An arginine on an exposed loop is the most distinctive residue of this site, offering an antibody both a positive charge and a long side chain to pack against. It belongs to a bacterial HNH nuclease domain-containing protein, and the binder is an antibody Fv. All structures and binding effects here come from calculation rather than experiment.

Target: MAFSEETIQQVWEKATPVAGNDPAVWRQDQCKAWIGRRFYGNRNSEYGWEIDHIVPVSKGGTDNLSNLRPLQWDNNASRQNDRLVCKITASGTHNTEK

Starting Fv: VH: EVQLQQSGPVLVKPGASVKISCKASGYAFTISLIHWVRQSNGKSLEWIGRINPRTGVTSYKHNFKDKASLTVDKSSSTAYMELHSLTSEDSAVYYCARTHFRYWGQGTTLTVSS VL: QAVVTQESALTTSPGETVTLTCRSSTGAITTSSEVNWVQEKPDHLFTGLIAGTLDALPGVPARFSGSLIGDKAALTITGAQTEDEAIYFCALEENKIWVFGGGTKLTVL

A model of the two together, with the target as the first chain:
Amino acid sequence: MAFSEETIQQVWEKATPVAGNDPAVWRQDQCKAWIGRRFYGNRNSEYGWEIDHIVPVSKGGTDNLSNLRPLQWDNNASRQNDRLVCKITASGTHNTEK
Amino acid sequence: EVQLQQSGPVLVKPGASVKISCKASGYAFTISLIHWVRQSNGKSLEWIGRINPRTGVTSYKHNFKDKASLTVDKSSSTAYMELHSLTSEDSAVYYCARTHFRYWGQGTTLTVSS
Amino acid sequence: QAVVTQESALTTSPGETVTLTCRSSTGAITTSSEVNWVQEKPDHLFTGLIAGTLDALPGVPARFSGSLIGDKAALTITGAQTEDEAIYFCALEENKIWVFGGGTKLTVL
Repeated sequence: MAFSEETIQQVWEKATPVAGNDPAVWRQDQCKAWIGRRFYGNRNSEYGWEIDHIVPVSKGGTDNLSNLRPLQWDNNASRQNDRLVCKITASGTHNTEK
Repeated sequence: EVQLQQSGPVLVKPGASVKISCKASGYAFTISLIHWVRQSNGKSLEWIGRINPRTGVTSYKHNFKDKASLTVDKSSSTAYMELHSLTSEDSAVYYCARTHFRYWGQGTTLTVSS
Repeated sequence: QAVVTQESALTTSPGETVTLTCRSSTGAITTSSEVNWVQEKPDHLFTGLIAGTLDALPGVPARFSGSLIGDKAALTITGAQTEDEAIYFCALEENKIWVFGGGTKLTVL
């Protein structure tokens, strides 16, 4: 799915800022994994992230901002259709397996 | 803490092959690509290639495509680089590094001498 | 095949701002380019500082920043410290292939 740069930025802004870090550059997803704004869609980086539909499109979910969340890509990939399973979380300044 | 622990120094004759290991700890092994880089005479760095430890997919610089073979063992969180048909020009210090080059192994010195 | 060019050496003093540059032979470095900056300290102690051309990695001291200056990538150290004396490499990704520059020896006196 291709989202506009505006939507990507709005979804980024839903991620949790971390004290001492520039919130335009670094945030955490709801699993507390580090994500980097510039690494959107990059599965080759541990800081890569994607937009997840909270309600899947196949089940009537929309692209409304309220239905979108930012997830580190391996947290996004571990999602079963009906719930988030947090696989990746922060350890200090890097990500590790929970 | 993140650590990449490499195998020890190797002295071999021309024509030999060698396998260098890079054991990862302190992070989720499959979340980050592993790059291999060499440094000759304490000078320039040459990127050799990389491997995705989750999928096994590799990419090599063209001049290393027949020189190096990259593999991983997920169960031991270890990446390997095998170097083939060695010549004295392959003498260097070889490093493994994670994506973004933030964390590096300590290096493995390879000496190819007749 | 890209050639990545850096200053061979620069000298600065504690507290000064110094900028290191990185240029590609194949064209301008832009915000879509992937440039990393790597520090080598004595005894081959390597660490990455900047990823994605612009972004200091989490935990990197705030004095290190990445930027674009014209068609080049840049690493700026704002308020250099004596421990910043090191060799700094830029690495550029083009077509799934990484190329390192020759490195800049930074001396802090």

Numbering runs sequentially along each chain. Binder residues carry VH or VL, and unprefixed residues are the target's. At the start, VL CDR-L2 lies against W26 and the arginine, R38, while VH covers N44 through Y47 and reaches H94 and E97. Each variant is compared with the baseline, the best design so far.

## VH G26V+I31L

This CDR-H1 pair is predicted to weaken binding. Valine gives up the glycine's backbone hydrogen bond to H94. Leucine keeps the packing on E46 and I88, adds a backbone hydrogen bond to E46 and reaches W73, D74 and N95. Elsewhere, VH R98 loses its salt bridge to E46 and VH A28 leaves E97, although VH N52 and VH T99 gain hydrogen bonds. Neither substitution can be blamed individually.

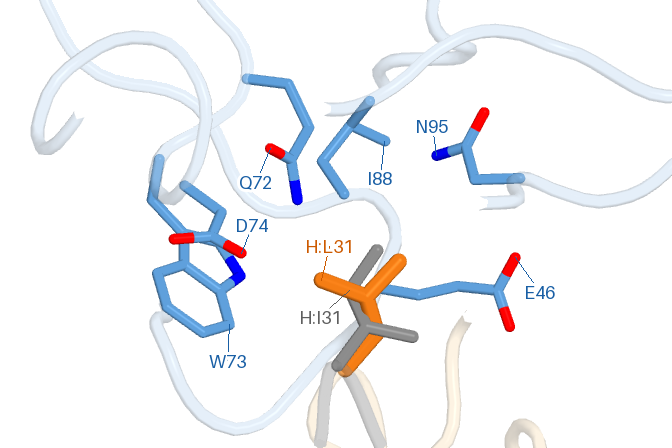
VH I31L near E46, W73 and I88, with the old side chain gray, the new one orange and target residues blue. Dashes in these pictures mark polar contacts in a single prediction; the text goes by what most predictions agree on, which may be fewer bonds.

## VH A28T+L33F

By the score, this variant is far inferior. In the baseline, these CDR-H1 residues pack on E97 and N44, respectively. The variant yields no reliable complex, so crowding by the larger side chains is only a guess.

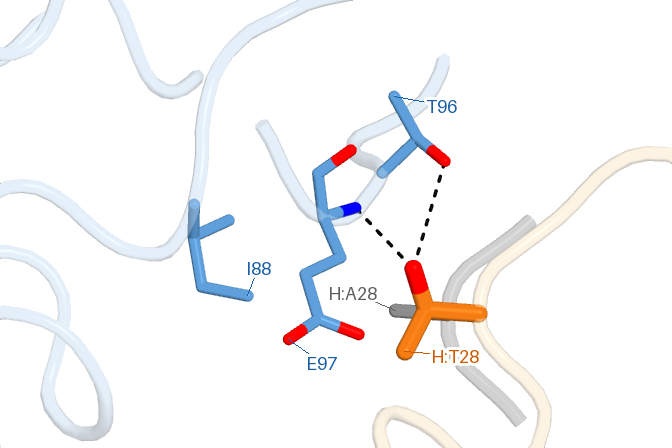
VH A28T with I88, T96 and E97.

## VH I31L + VL P58Y

Together these substitutions are predicted to weaken binding greatly. The isoleucine packs on E46 and I88, and the CDR-L2 proline sits against W26, Y47 and T93. A tyrosine ring may be awkward there, but the variant's placement is too uncertain to tell.

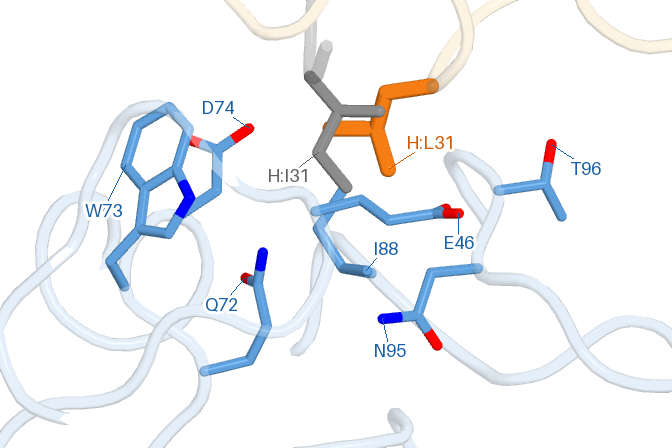
VH I31L with E46, W73 and I88.

## VL T31E+L57F

This pair is predicted to strengthen binding. In CDR-L1, the threonine only grazes R38, whereas the glutamate hydrogen-bonds to it through the backbone. In CDR-L2, phenylalanine keeps leucine's contact with W26 and adds Y47, plausibly because a flat ring suits these aromatic neighbours. VH R102 also gains hydrogen bonds to Y47 and the T93 backbone, while VL L54 eases off R38 and VL P58 off Y47. Both substitutions enter the baseline.

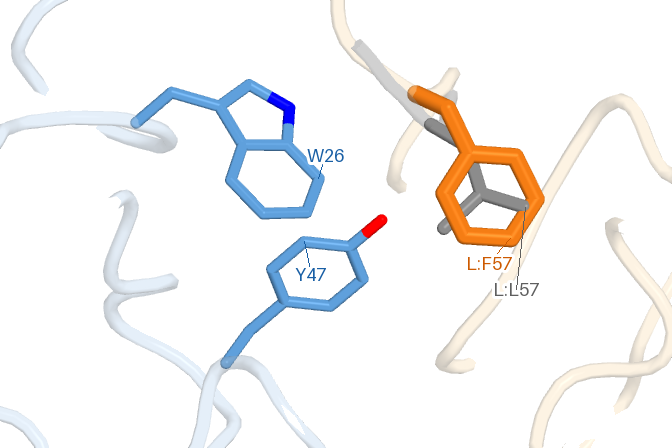
VL L57F with W26 and Y47.

## VH A28L + VL P58M

The variant is superior by the score. Leucine packs on E97 as alanine does, with more hydrocarbon to offer. Methionine retains proline's contacts with W26, W34 and T93 and restores the one with Y47. A flexible, nonpolar chain probably fits well among these rings, though the gain belongs to the pair. Both are carried forward.

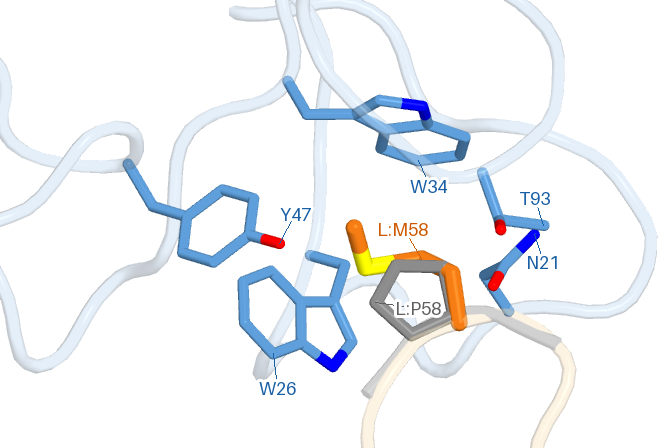
VL P58M with W26, W34, Y47 and T93.

## VL A56K

Predicted binding is essentially unchanged. This CDR-L2 position hydrogen-bonds to W26 through its backbone, which lysine can do as well as alanine. A new salt bridge from VL E34 to R38 brings no net benefit, and alanine stays.

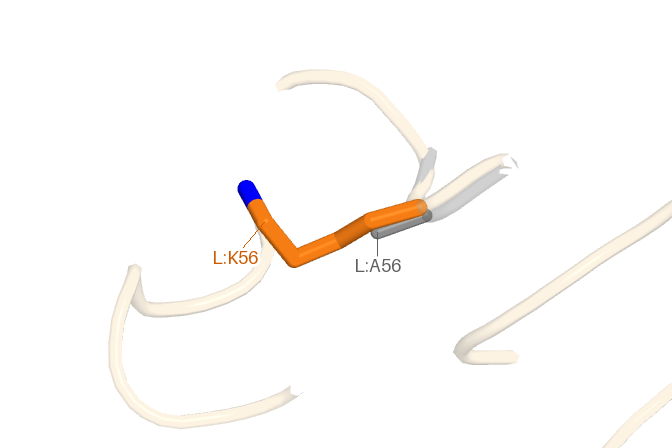
VL A56K, with no target residue close enough to be drawn.

## VL A51M

Methionine here is inferior by the score. The framework alanine hardly reaches F39, while methionine packs on both F39 and W26. VL E34 gains a salt bridge to R38, but VL F57 loses W26 and Y47, and VL E31 loses its bond to R38. The added bulk seems to displace useful neighbours.

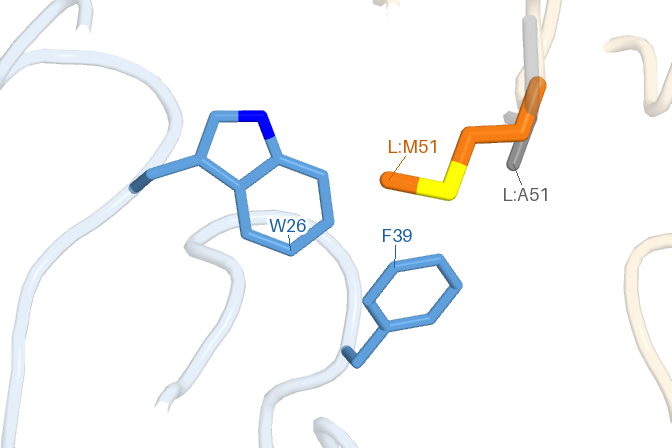
VL A51M with W26 and F39.

## VL L54Y+D55I

These CDR-L2 substitutions are predicted to weaken binding. Tyrosine packs on R38, which the leucine only brushes. Isoleucine keeps the packing on V25 and R38 and adds W26, but cannot form aspartate's salt bridge to R38. VL E31 loses its bond to R38 too. The extra packing probably fails to repay these polar losses.

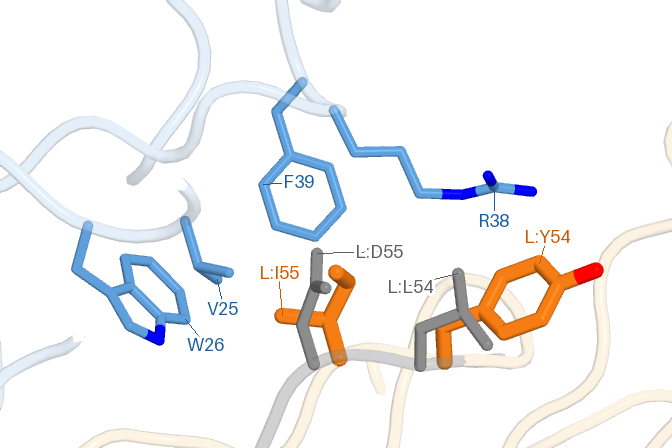
VL L54Y+D55I with V25, W26, R38 and F39.

## VH Y27K

This substitution is predicted to strengthen binding. The CDR-H1 tyrosine merely skims N95 and T96, whereas lysine packs on E97. Opposite charges may help, although no salt bridge is modelled.

The surrounding contacts also shift. VH L28 gains T96, VH N52 hydrogen-bonds to N44, and VH T99 hydrogen-bonds to E46. Meanwhile, VH V2 and VH G26 release H94, and VH R98 loses its salt bridge to E46. The lysine joins the baseline.

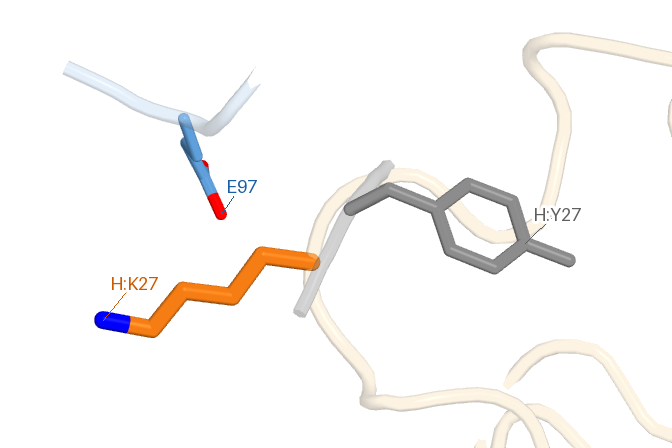
VH Y27K with E97, the old binder laid onto the new pose.

## VL G52V

The score is about level. Valine preserves this CDR-L2 glycine's backbone hydrogen bond to R38 and adds packing on R38 and F39, while VL L54 also settles against R38. The contacts do not explain why this earns nothing, and glycine remains.

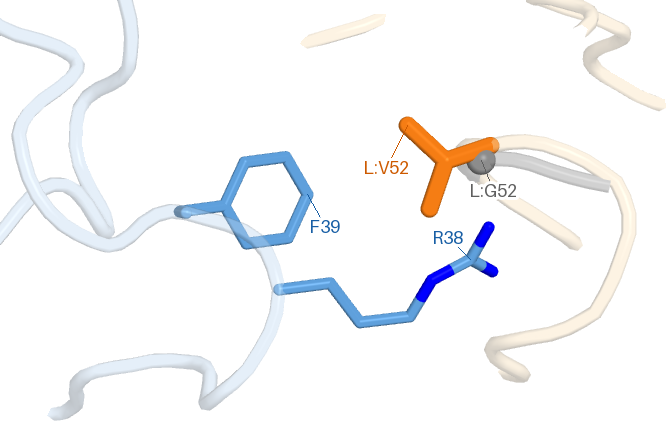
VL G52V with R38 and F39.

## VH Y103Q + VL D55M

This combination is far inferior by the score. In CDR-H3, glutamine still packs on H94 but lacks tyrosine's hydrogen bond to it. Methionine spreads over V25, W26, G36, R38 and F39 at the cost of the R38 salt bridge. As with isoleucine at VL 55, wider packing accompanies a poorer result, which suggests that the charge matters. Neither variant tests that alone.

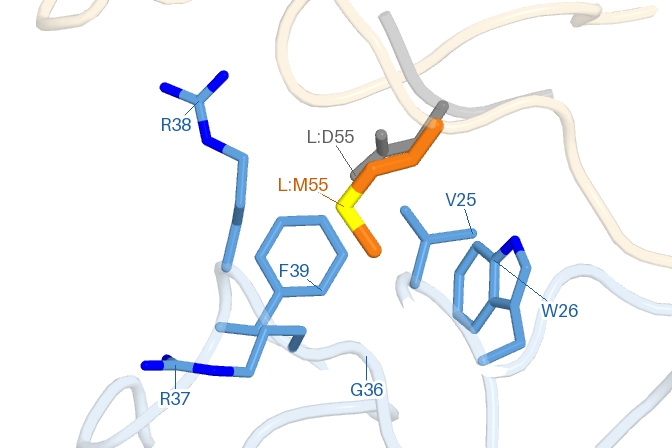
VL D55M with V25, W26, R38 and F39.

## VL A51S

Serine makes little difference to predicted binding. Where alanine scarcely meets F39, serine hydrogen-bonds to R38, but VL G52 loses its own bond to that residue. This looks like an even exchange, and it suggests that small side chains fit here better than methionine. The baseline keeps alanine.

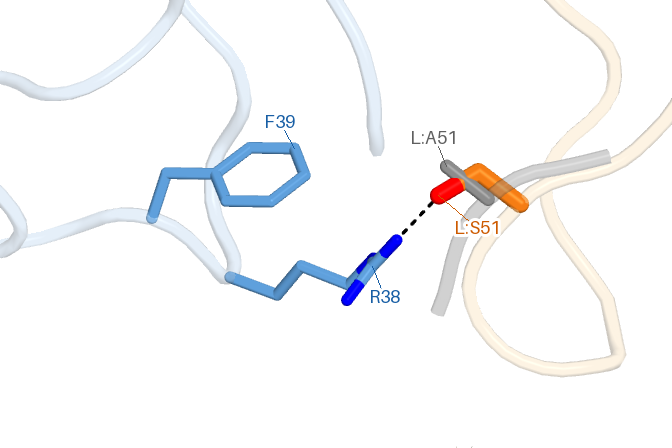
VL A51S with R38 and F39.

## VH T99I + VL L54I

The pair is predicted to weaken binding sharply. The CDR-H3 threonine hydrogen-bonds to E46 and packs on E46 and Y47, while the leucine has only marginal contact with R38. Isoleucine lacks threonine's hydroxyl, making that the likelier cause, but there is no dependable model of the complex to confirm it.

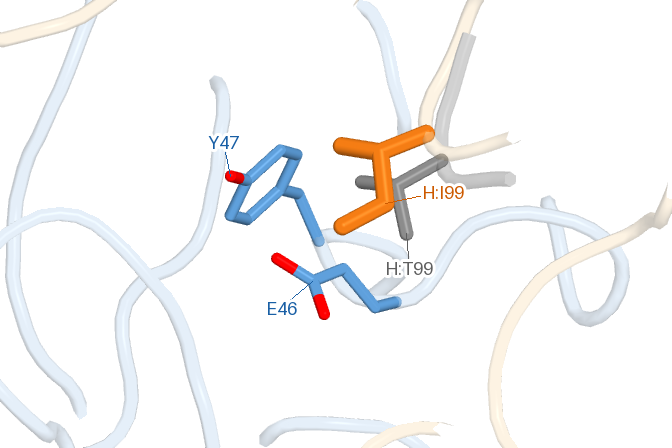
VH T99I with E46 and Y47.

## VH T99V + VL G52R

By the score, the result is far inferior. Valine mimics threonine's shape and keeps its packing on E46 and Y47, but loses the hydrogen bond. Arginine keeps the backbone bond to R38 and adds another hydrogen bond and packing, yet places two positive charges close together. VH N52 loses its bond to N44, and VH Y103 leaves H94. The missing hydroxyl, the repulsion or both could be responsible.

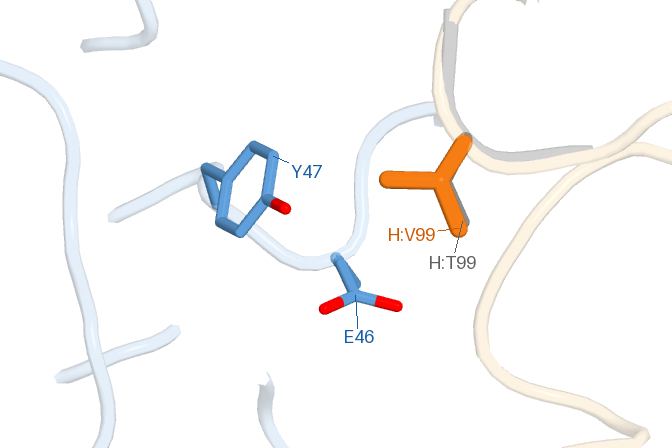
VH T99V with E46 and Y47.

## VH I31V

Predicted binding stays about the same. The shorter valine still packs on E46, gains a backbone hydrogen bond to it, and trades I88 for W73 and D74. Either branched side chain appears adequate, and isoleucine is retained.

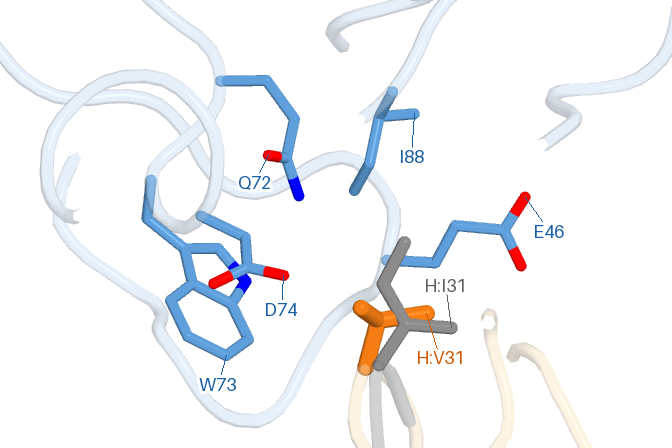
VH I31V with E46, W73, D74 and I88.

## VH L33I+T99I

A large weakening of binding is predicted. In the baseline, the leucine packs on N44 and the threonine bonds to E46, but the variant has no trustworthy binding geometry. Every variant lacking the VH T99 hydroxyl fares much worse, which points to its importance, although each carries a second substitution.

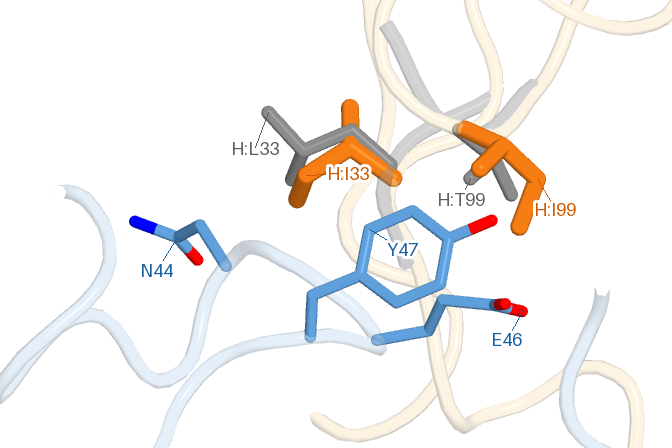
VH L33I+T99I with N44, E46 and Y47.

## What the target wants

The best design combines VH Y27K+A28L with VL T31E+L57F+P58M. It is far superior to the start by the score, and its interface is predicted with confidence.

Final Fv: VH: EVQLQQSGPVLVKPGASVKISCKASGKLFTISLIHWVRQSNGKSLEWIGRINPRTGVTSYKHNFKDKASLTVDKSSSTAYMELHSLTSEDSAVYYCARTHFRYWGQGTTLTVSS VL: QAVVTQESALTTSPGETVTLTCRSSTGAITESSEVNWVQEKPDHLFTGLIAGTLDAFMGVPARFSGSLIGDKAALTITGAQTEDEAIYFCALEENKIWVFGGGTKLTVL

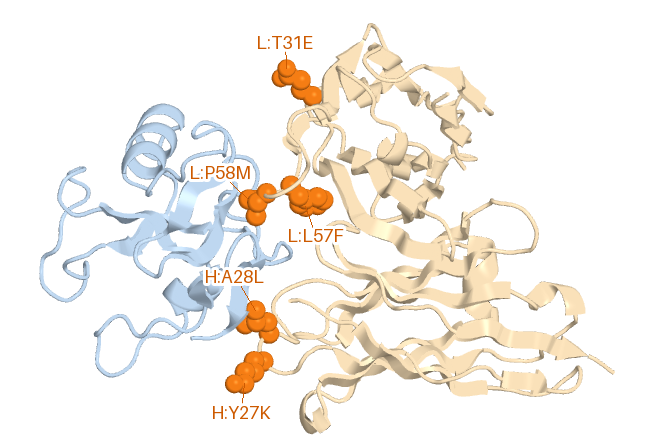
The final complex, with the target pale blue, the binder pale orange and side chains that differ from the start as orange spheres.

The predictions favor nonpolar packing on the aromatic patch of W26, W34 and Y47, supplied by a ring at VL F57 and a flexible chain at VL M58. At R38 they favor the negative charge of VL D55, supported by a backbone bond from VL G52. Near E97 they favor lysine at VH 27, with VH L28 covering I88 and N95 through E97.

The modelled interface also rests on polar contacts from CDR-H3: the VH T99 hydroxyl to E46, VH H100 to S45, VH R102 to Y47 and T93, and VH Y103 to H94. VH 31 accepts isoleucine or valine, and VL 56 tolerates lysine.

The predictions argue against bulk at VL 51. Less certainly, since the evidence comes from paired substitutions, they disfavor nonpolar replacements for VH T99 or VL D55, a positive charge at VL 52, tyrosine at VL 58, leucine at VH 31 and replacing VH L33.